Mutating an antibody Fv against a DUF2218 protein

The target is a DUF2218 domain-containing protein from Alphaproteobacteria.

Target sequence: MTETLTYQTGTFTTDHASKYLQQLCKHFAHKIEVEYDPSSARMALPTGPATLAADGDRLTARISGADDAALDRARHIIDDHLKRFAHRENFEAMDWQAA

Starting Fv, with VH and VL each numbered sequentially: VH: EVQLVQSGAEVKKPGASVKVSCKASGYTLTDYAMHWVRQAPGQGLEWIGGIYPYFGIAFYRRKFQGRVTMTADTSTSTVYMELSSLRSEDTAVYYCARNYTGSGLTGGYWGQGTLVTVSS VL: DVQVTQSPSSLSASVGDRVTITCRSSQSVSPFGFKPKVSWYLHKPGKAPQLLIYENSKRASGVPDRFSGSGSGTDFTLTISSLQPEDFATYYCQQYLGFSVTFGQGTKVEIK

In silico complex, binder last:
Amino acid sequence: MTETLTYQTGTFTTDHASKYLQQLCKHFAHKIEVEYDPSSARMALPTGPATLAADGDRLTARISGADDAALDRARHIIDDHLKRFAHRENFEAMDWQAA
Amino acid sequence: EVQLVQSGAEVKKPGASVKVSCKASGYTLTDYAMHWVRQAPGQGLEWIGGIYPYFGIAFYRRKFQGRVTMTADTSTSTVYMELSSLRSEDTAVYYCARNYTGSGLTGGYWGQGTLVTVSS
Amino acid sequence: DVQVTQSPSSLSASVGDRVTITCRSSQSVSPFGFKPKVSWYLHKPGKAPQLLIYENSKRASGVPDRFSGSGSGTDFTLTISSLQPEDFATYYCQQYLGFSVTFGQGTKVEIK
Repeated sequence: MTETLTYQTGTFTTDHASKYLQQLCKHFAHKIEVEYDPSSARMALPTGPATLAADGDRLTARISGADDAALDRARHIIDDHLKRFAHRENFEAMDWQAA
Repeated sequence: EVQLVQSGAEVKKPGASVKVSCKASGYTLTDYAMHWVRQAPGQGLEWIGGIYPYFGIAFYRRKFQGRVTMTADTSTSTVYMELSSLRSEDTAVYYCARNYTGSGLTGGYWGQGTLVTVSS
Repeated sequence: DVQVTQSPSSLSASVGDRVTITCRSSQSVSPFGFKPKVSWYLHKPGKAPQLLIYENSKRASGVPDRFSGSGSGTDFTLTISSLQPEDFATYYCQQYLGFSVTFGQGTKVEIK
């Protein structure tokens, strides 16, 4: 039975958008289902499906979840990993907005 | 070599709970998801749910939501499945299974099975 | 939910026969573009299931080449090119699509 998913979109302005997209995907590739190229990705996060896009200097993540708790977990998964990959840019969190 | 060793058989009354363990060796527990599958007498295989120890997130087939809890203890390399409000139709052999390779939910490595009998 | 129909439910065959088992899914792609991943298992009483085929057509390590998988979209097939005495068992397909996992009902392969 299909559940209604809610969405949020996060953005991160960086000259390394494609690099971080690929680092995220490579890190998760044997843990979850991932399909990606240098500019786009789909990831089957256990919280709900997520997509990534790298467009010039913008990295965008669109996450989903069945409830607010799932969305919160998805945000932390993305933010915590980007914090490690983009530590030289002092990254703390994406700019998350209701989709 | 990957091995999954499950706890022993259980006999339970209707309404009780059972907690089955699955101890993993030969790999790092957080590298792969772990799934639980059961087979009732005369029936086929039925997926119950799984856990991603890396994320600390479990997911369940809708039929079992509200009655099943899956947890992982990375310090002992063990996952657990607890099924509550047991009914006679929950009598089955319960298996843990790990993904074979890559992503997805493919049972490449299996525990030996744990018989859970629910009788009044 | 993905619904999976496996056929036949049973068959009788002789050693050396070619055996074909099918698995049909109600869906060919998830809403987010992931395609079904189908695996096939052999199961004998008193033993854990044994993986034969994963990701539609890839053989698991140690599985003889008489086992092959094929298919796409909603239709998937396990083929045993020349049935051996150890192949009499129940076979299950399993589909993974999105966050849904479904086993087929099983196909019992019996000696004729």

All structures and outcomes described here are computed predictions rather than measurements, and real binding may differ.

The first candidate is VH Gly102→Tyr/VL Gly33→Lys. In the starting design, which serves as the reference, Gly102 of CDR-H3 grazes target His30, and Gly33 of CDR-L1 lies just within reach of target Glu35 and Arg42. The pair is predicted to destabilize the complex severely. No reliable binding arrangement emerges. A lysine near target Arg42 might be repelled, or either loop might be distorted, but the mutations cannot be judged separately.

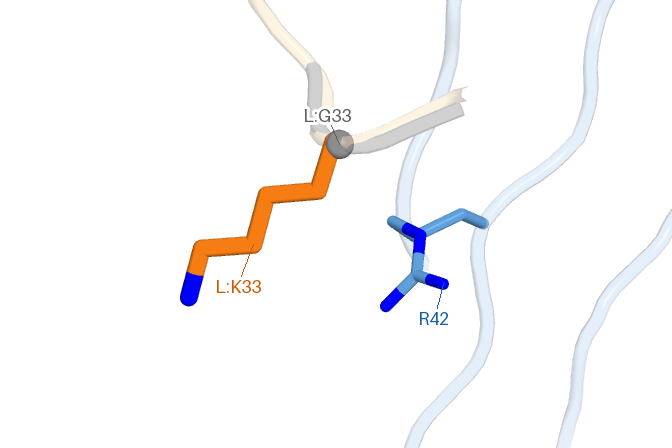
VL Gly33→Lys is shown beside target Arg42, with the old residue in gray, the new side chain in orange and the target in blue. Throughout, dashed lines are the polar contacts of just the one model drawn; the discussion ignores those that don't recur across predictions.

The next candidate combines VH Tyr52→Phe/VL Ala60→Leu. Tyr52, in CDR-H2, rests against target Ile32 and Pro46, while Ala60, in CDR-L2, makes no lasting contact. Predicted affinity is essentially unchanged, and the reference stays. Phe52 keeps the same partners, suggesting that the ring matters more than the hydroxyl on this nonpolar patch. Leu60 remains off the interface, and a backbone hydrogen bond from VL Phe32 to target Arg42 disappears.

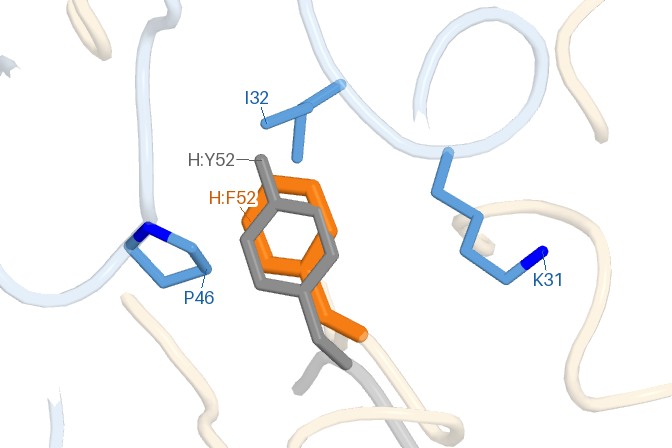
VH Tyr52→Phe is shown with target Lys31, Ile32 and Pro46.

VH Asp31→Leu/VL Lys35→Arg alters two peripheral residues. Asp31, in CDR-H1, brushes target His30 and Lys31, and Lys35, in CDR-L1, brushes target Glu33. This candidate is a poorer predicted binder. Its placement on the target is uncertain, and such light original contacts do not explain the loss.

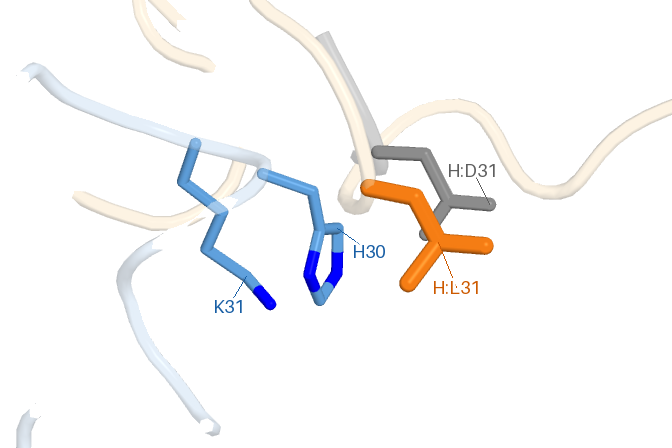
VH Asp31→Leu appears beside target His30 and Lys31.

VH Tyr54→Leu/VH Ser103→Leu reaches further into the interface. Tyr54, in CDR-H2, hydrogen-bonds to target His27 and His81 and lies against target Lys31 and His81. Ser103, in CDR-H3, meets target Ile32 and Glu33. Predicted affinity falls sharply, with no dependable model of the complex. A leucine side chain has neither a ring nor a hydrogen-bonding group, a plausible cause at position 54, although extra bulk at 103 may contribute.

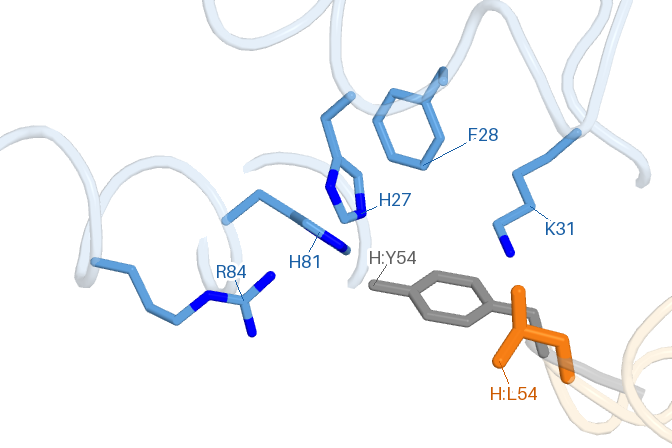
VH Tyr54→Leu is shown among target His27, Phe28, Lys31, His81 and Arg84.

In VH Tyr54→Gln/VH Ser103→Tyr, an amide replaces the tyrosine at the target histidines, and a ring replaces the serine beside target Ile32 and Glu33. The candidate ranks far lower than the reference. Its contacts cannot be assigned with confidence. Glutamine can form hydrogen bonds but may lack the reach and flat surface of tyrosine, and Tyr103 may be too large for its site.

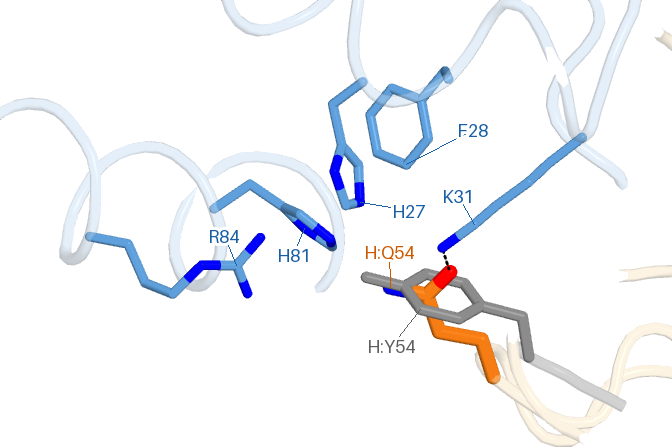
Target His27, Phe28, Lys31, His81 and Arg84 surround VH Tyr54→Gln.

VH Tyr54→Lys/VL Tyr96→His replaces the same tyrosine along with one in CDR-L3 that leans on target Glu33. The result is a large predicted loss, and the Fv finds no well-defined position. Lys54 would bring a positive charge close to target Lys31 and Arg84 while removing the ring, which is probably unfavorable. The share due to His96 is unknown.

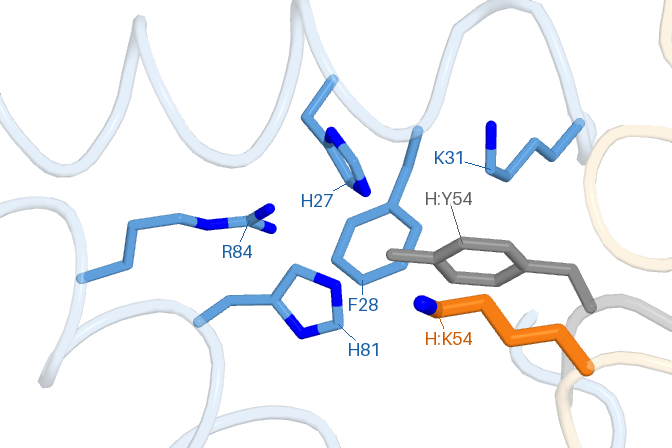
VH Tyr54→Lys is drawn with target His27, Phe28, Lys31, His81 and Arg84.

VL Phe34→Arg/VL Phe99→Leu removes two aromatic rings. Phe34, in CDR-L1, spreads over target Glu33, Glu35, Arg42, Met43 and Ala44. Phe99, in CDR-L3, covers target Ala44, Leu45, Gly48 and Pro49. The candidate ranks about level with the reference and is not adopted. Arg34 forms a salt bridge with target Glu33, Leu99 settles on target Pro46, and VH Phe55 loses its packing against target Ile32. The new charge pair may offset the lost surface contact.

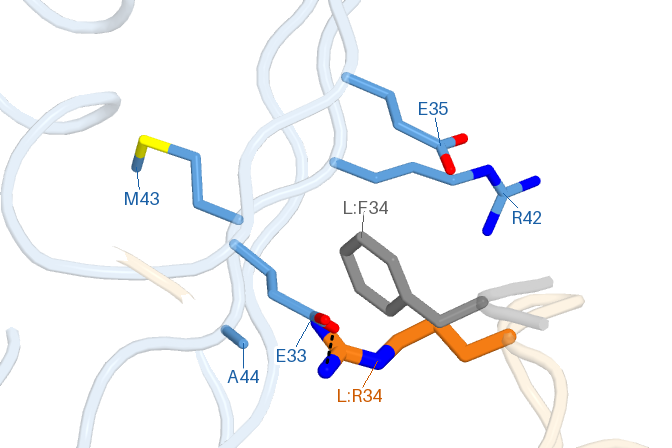
VL Phe34→Arg is shown with target Glu33, Glu35, Arg42, Met43 and Ala44.

VH Asp31→His/VL Phe34→Ile changes the aspartate near target His30 and Lys31, and the ring lying across target Glu35 and its neighbors. It is a much poorer predicted binder, with no trustworthy structure to inspect. Isoleucine offers neither the broad face of phenylalanine nor the charge of arginine, which could explain the result, though His31 may share responsibility.

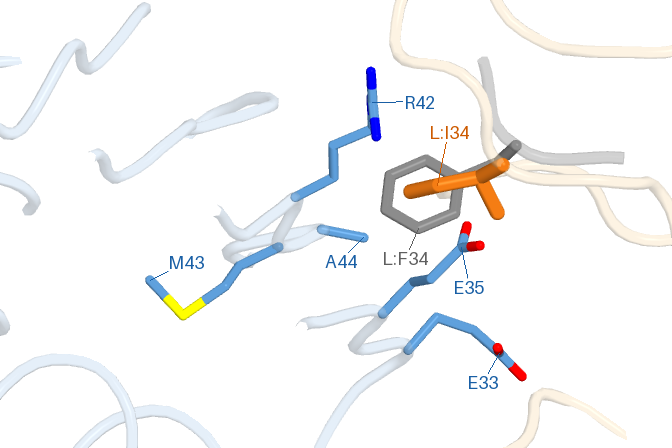
VL Phe34→Ile appears with target Glu33, Glu35, Arg42, Met43 and Ala44.

VL Pro31→Arg/VL Phe99→Asn replaces a CDR-L1 proline that has no persistent contact and the ring covering the target loop from Ala44 to Pro49. Predicted affinity rises, and this candidate becomes the reference. Asn99 hydrogen-bonds to the backbone of target Leu45, Arg31 lightly touches target Glu3 and Leu5, and VL Tyr96 eases away from target Glu33. An amide suits exposed loop backbone, and arginine may be attracted to the glutamate, so either mutation could supply the gain.

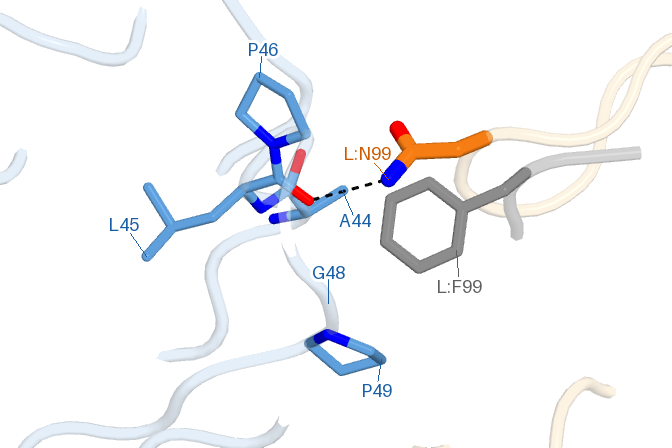
VL Phe99→Asn is shown against target Ala44, Leu45, Pro46, Gly48 and Pro49.

On this background, VL Phe34→Ile/VL Tyr96→Asp exchanges the broadly packed CDR-L1 ring and the tyrosine that now only skims target Glu33. The candidate ranks lower. Neither new side chain holds a contact, and VL Asn99 loses its bond to target Leu45. Isoleucine again seems unable to cover the surface, and Asp96 may be repelled by target Glu33.

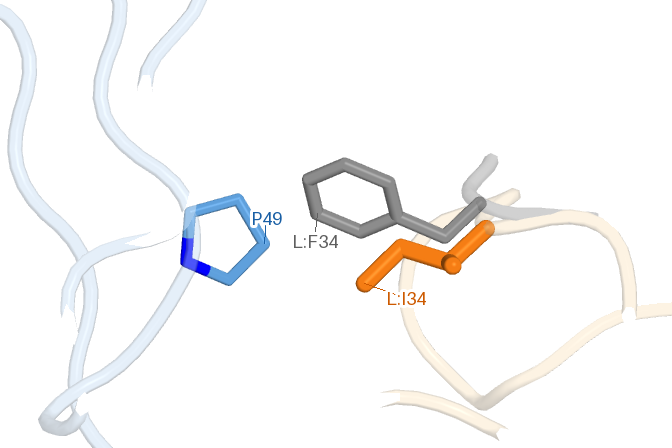
VL Phe34→Ile is shown with target Pro49, the old binder superimposed on the new pose.

In VH Tyr32→Arg/VL Tyr96→Phe, the first tyrosine, in CDR-H1, has no regular target partner, and the second is the one skimming target Glu33. The pair is predicted to destabilize the complex. Arg32 just reaches target His30, and Phe96 presses against target Glu33. The backbone of VL Gly33 gains a hydrogen bond to target Arg42, while VL Asn99 loses its bond to target Leu45. These mixed changes reveal no clear cause.

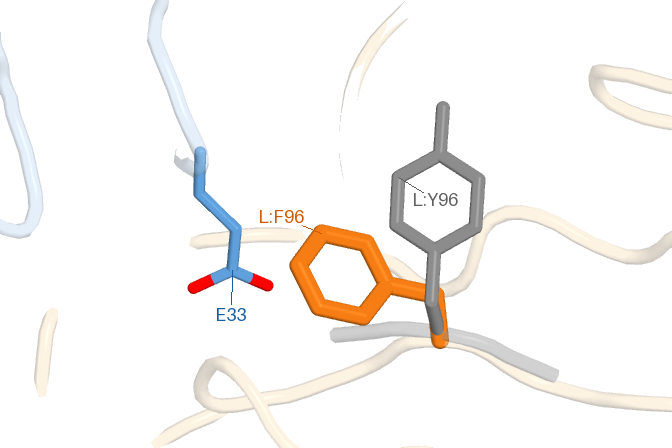
VL Tyr96→Phe appears beside target Glu33, with the old binder overlaid on the new pose.

VH Gly56→Asp/VL Lys37→Arg alters a CDR-H2 glycine at the fringe of target Arg73 and a CDR-L1 lysine that forms a salt bridge with target Glu33. Predicted affinity falls. Asp56 makes no salt bridge with the nearby arginine, whereas Arg37 keeps the bridge to target Glu33 and, along with VH Ser103, packs against it. The contacts do not account for the loss, though the glycine may permit a loop shape that aspartate strains.

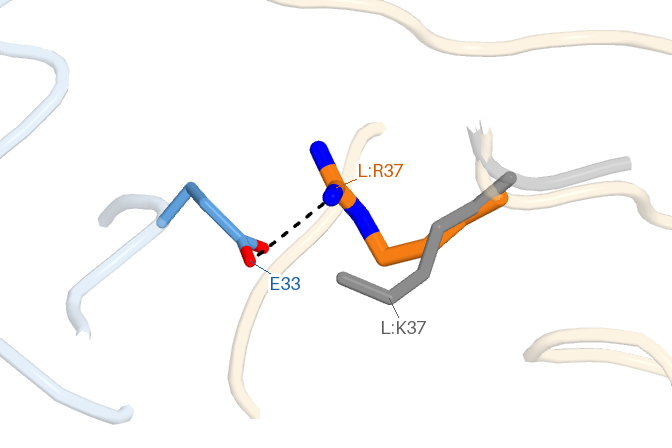
VL Lys37→Arg is shown with target Glu33.

VH Ile57→Val/VL Lys37→Arg repeats that lysine mutation and shortens a CDR-H2 isoleucine lying against target Pro46 and Arg73. The outcome is a predicted loss. Val57 retains only the proline contact. Arg37 trades target Glu33 for a salt bridge with target Glu35 and a hydrogen bond to the backbone of target Val34. VH Tyr32 and VL Tyr96 gain packing on target His30 and Glu33, respectively, apparently too little to offset the shorter side chain or the displaced bridge.

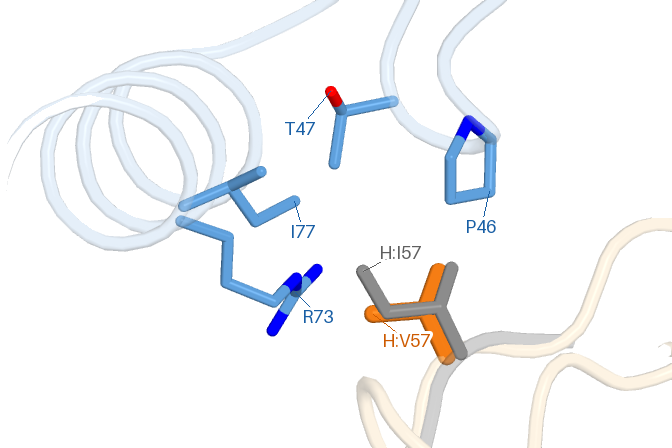
VH Ile57→Val is drawn among target Pro46, Thr47, Arg73 and Ile77.

VH Gly102→Arg/VL Pro36→Lys introduces two positive charges. Gly102 sits at the edge of target His30, Lys31 and Ile32, and Pro36, in CDR-L1, has no sustained contact. The pair is predicted to stabilize the complex and becomes the reference. Arg102 lies against target His30, VH Phe55 gains contact with target Lys31, and Lys36 stays clear of the target. The added packing may help, but replacing the proline could also let CDR-L1 settle differently.

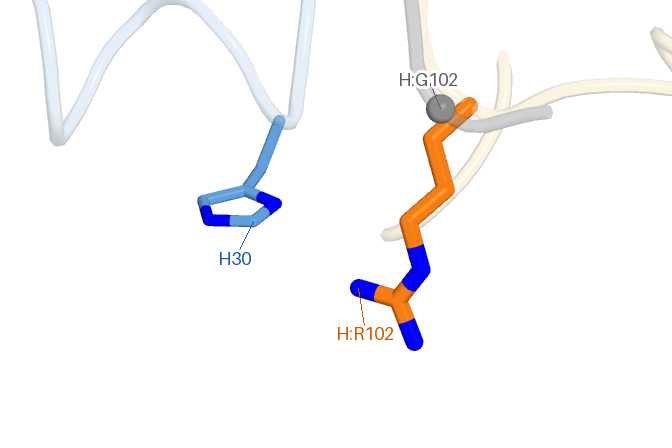
VH Gly102→Arg is shown beside target His30.

VH Asp31→Val/VL Tyr96→Pro revisits two light contacts, the aspartate at target His30 and Lys31 and the tyrosine at target Glu33. This candidate ranks higher, and both mutations are carried forward. Val31 only grazes target His30, and Pro96 has no stable contact. VL Phe32 moves from target Leu5 and Tyr7 to target Ala44 and Gly48, the VL Gly33 backbone bonds to target Arg42, and VH Arg102 loosens from target His30. The benefit may therefore be indirect, through a reseating of CDR-L1.

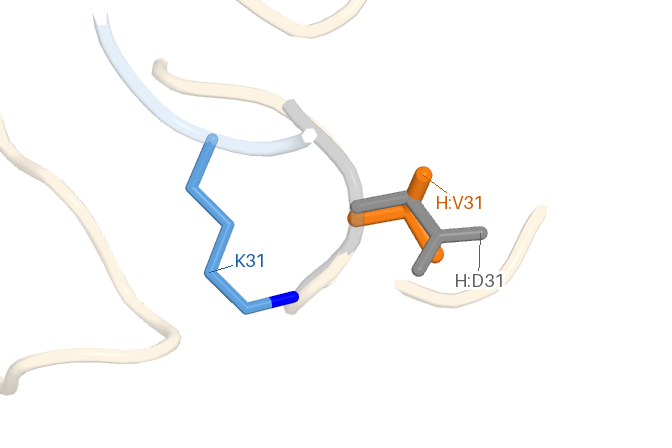
VH Asp31→Val appears with target Lys31.

VH Tyr54→Phe/VL Lys37→Arg removes the hydroxyl at target His27 and His81 and replaces the lysine paired with target Glu33. Predicted affinity falls steeply. Phe54 still touches target Lys31 but loses the hydrogen bonds and the packing against target His81, while Arg37 preserves the salt bridge. Earlier candidates carrying Arg37 lose less, so the missing hydroxyl is the likelier main cause.

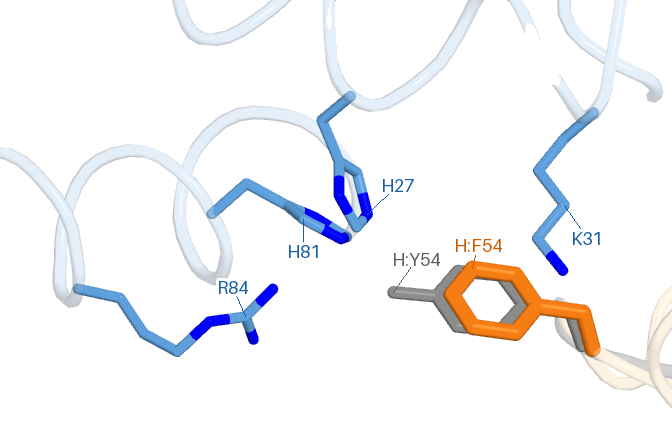
VH Tyr54→Phe is shown with target His27, Lys31, His81 and Arg84.

VH Tyr54→Glu/VH Arg102→Thr puts a carboxylate where the tyrosine meets the target histidines and shortens the arginine now brushing target His30 and Lys31. The predicted loss is large. Glu54 nevertheless hydrogen-bonds to the same histidines and adds a salt bridge to target Lys31, while Thr102 skims target Ala29 and His30. VH Val31, Tyr32 and Tyr52 also gain contacts nearby. However, position 54 no longer packs against target His81, VH Ile57 leaves target Thr47, and VH Ser103 leaves target Ile32. Polar bonds may be unable to replace this packing, although the effect of Thr102 is not isolated.

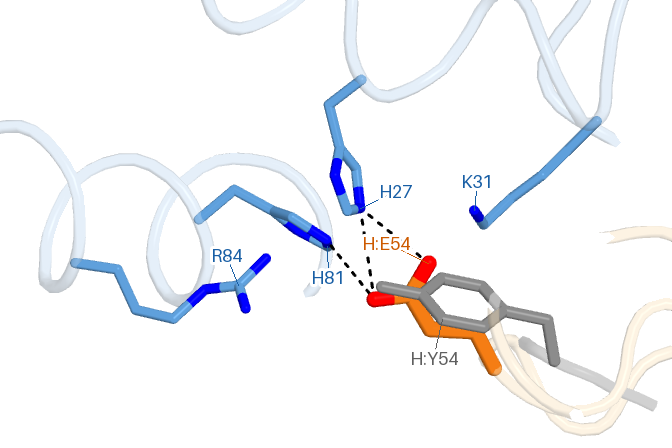
VH Tyr54→Glu is drawn with target His27, Lys31, His81 and Arg84.

The best design overall carries VH Asp31→Val/VH Gly102→Arg/VL Pro31→Arg/VL Pro36→Lys/VL Tyr96→Pro/VL Phe99→Asn. It is a far better predicted binder than the starting Fv, and its interface is modelled with confidence.

Final Fv: VH: EVQLVQSGAEVKKPGASVKVSCKASGYTLTVYAMHWVRQAPGQGLEWIGGIYPYFGIAFYRRKFQGRVTMTADTSTSTVYMELSSLRSEDTAVYYCARNYTRSGLTGGYWGQGTLVTVSS VL: DVQVTQSPSSLSASVGDRVTITCRSSQSVSRFGFKKKVSWYLHKPGKAPQLLIYENSKRASGVPDRFSGSGSGTDFTLTISSLQPEDFATYYCQQPLGNSVTFGQGTKVEIK

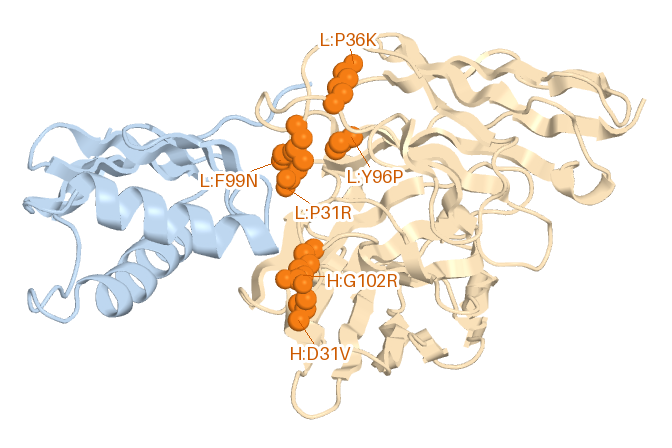
The whole final complex is shown with the target in pale blue, the binder in pale orange and the side chains that differ from the start as orange spheres.

Against this target, the predictions favor an interface carried by CDR-H2 and CDR-L1. VH position 54 appears to need tyrosine, which combines ring packing with hydrogen bonds to target His27 and His81. Around it, an aromatic residue at VH 52, together with VH Phe55 and Ile57, covers target Pro46 and neighboring surface, while the small VH Ser103 meets target Ile32. In VL, the backbone of Phe32 and Gly33 engages target Arg42, Phe34 supplies a broad flat face, and Lys37 pairs with target Glu33. Arginine at VL 34 seems tolerated, at least alongside Leu99.

The predicted gains come in pairs around this core: VL Arg31 with VL Asn99, VH Arg102 with VL Lys36, and VH Val31 with VL Pro96. None of these residues is among the main contacts of the final complex, so they may act through charge or loop shape. Although every mutation is tested with a partner, the predictions consistently disfavor candidates that replace VH Tyr54, enlarge VH Ser103, put isoleucine at VL 34 or exchange VL Lys37 for arginine.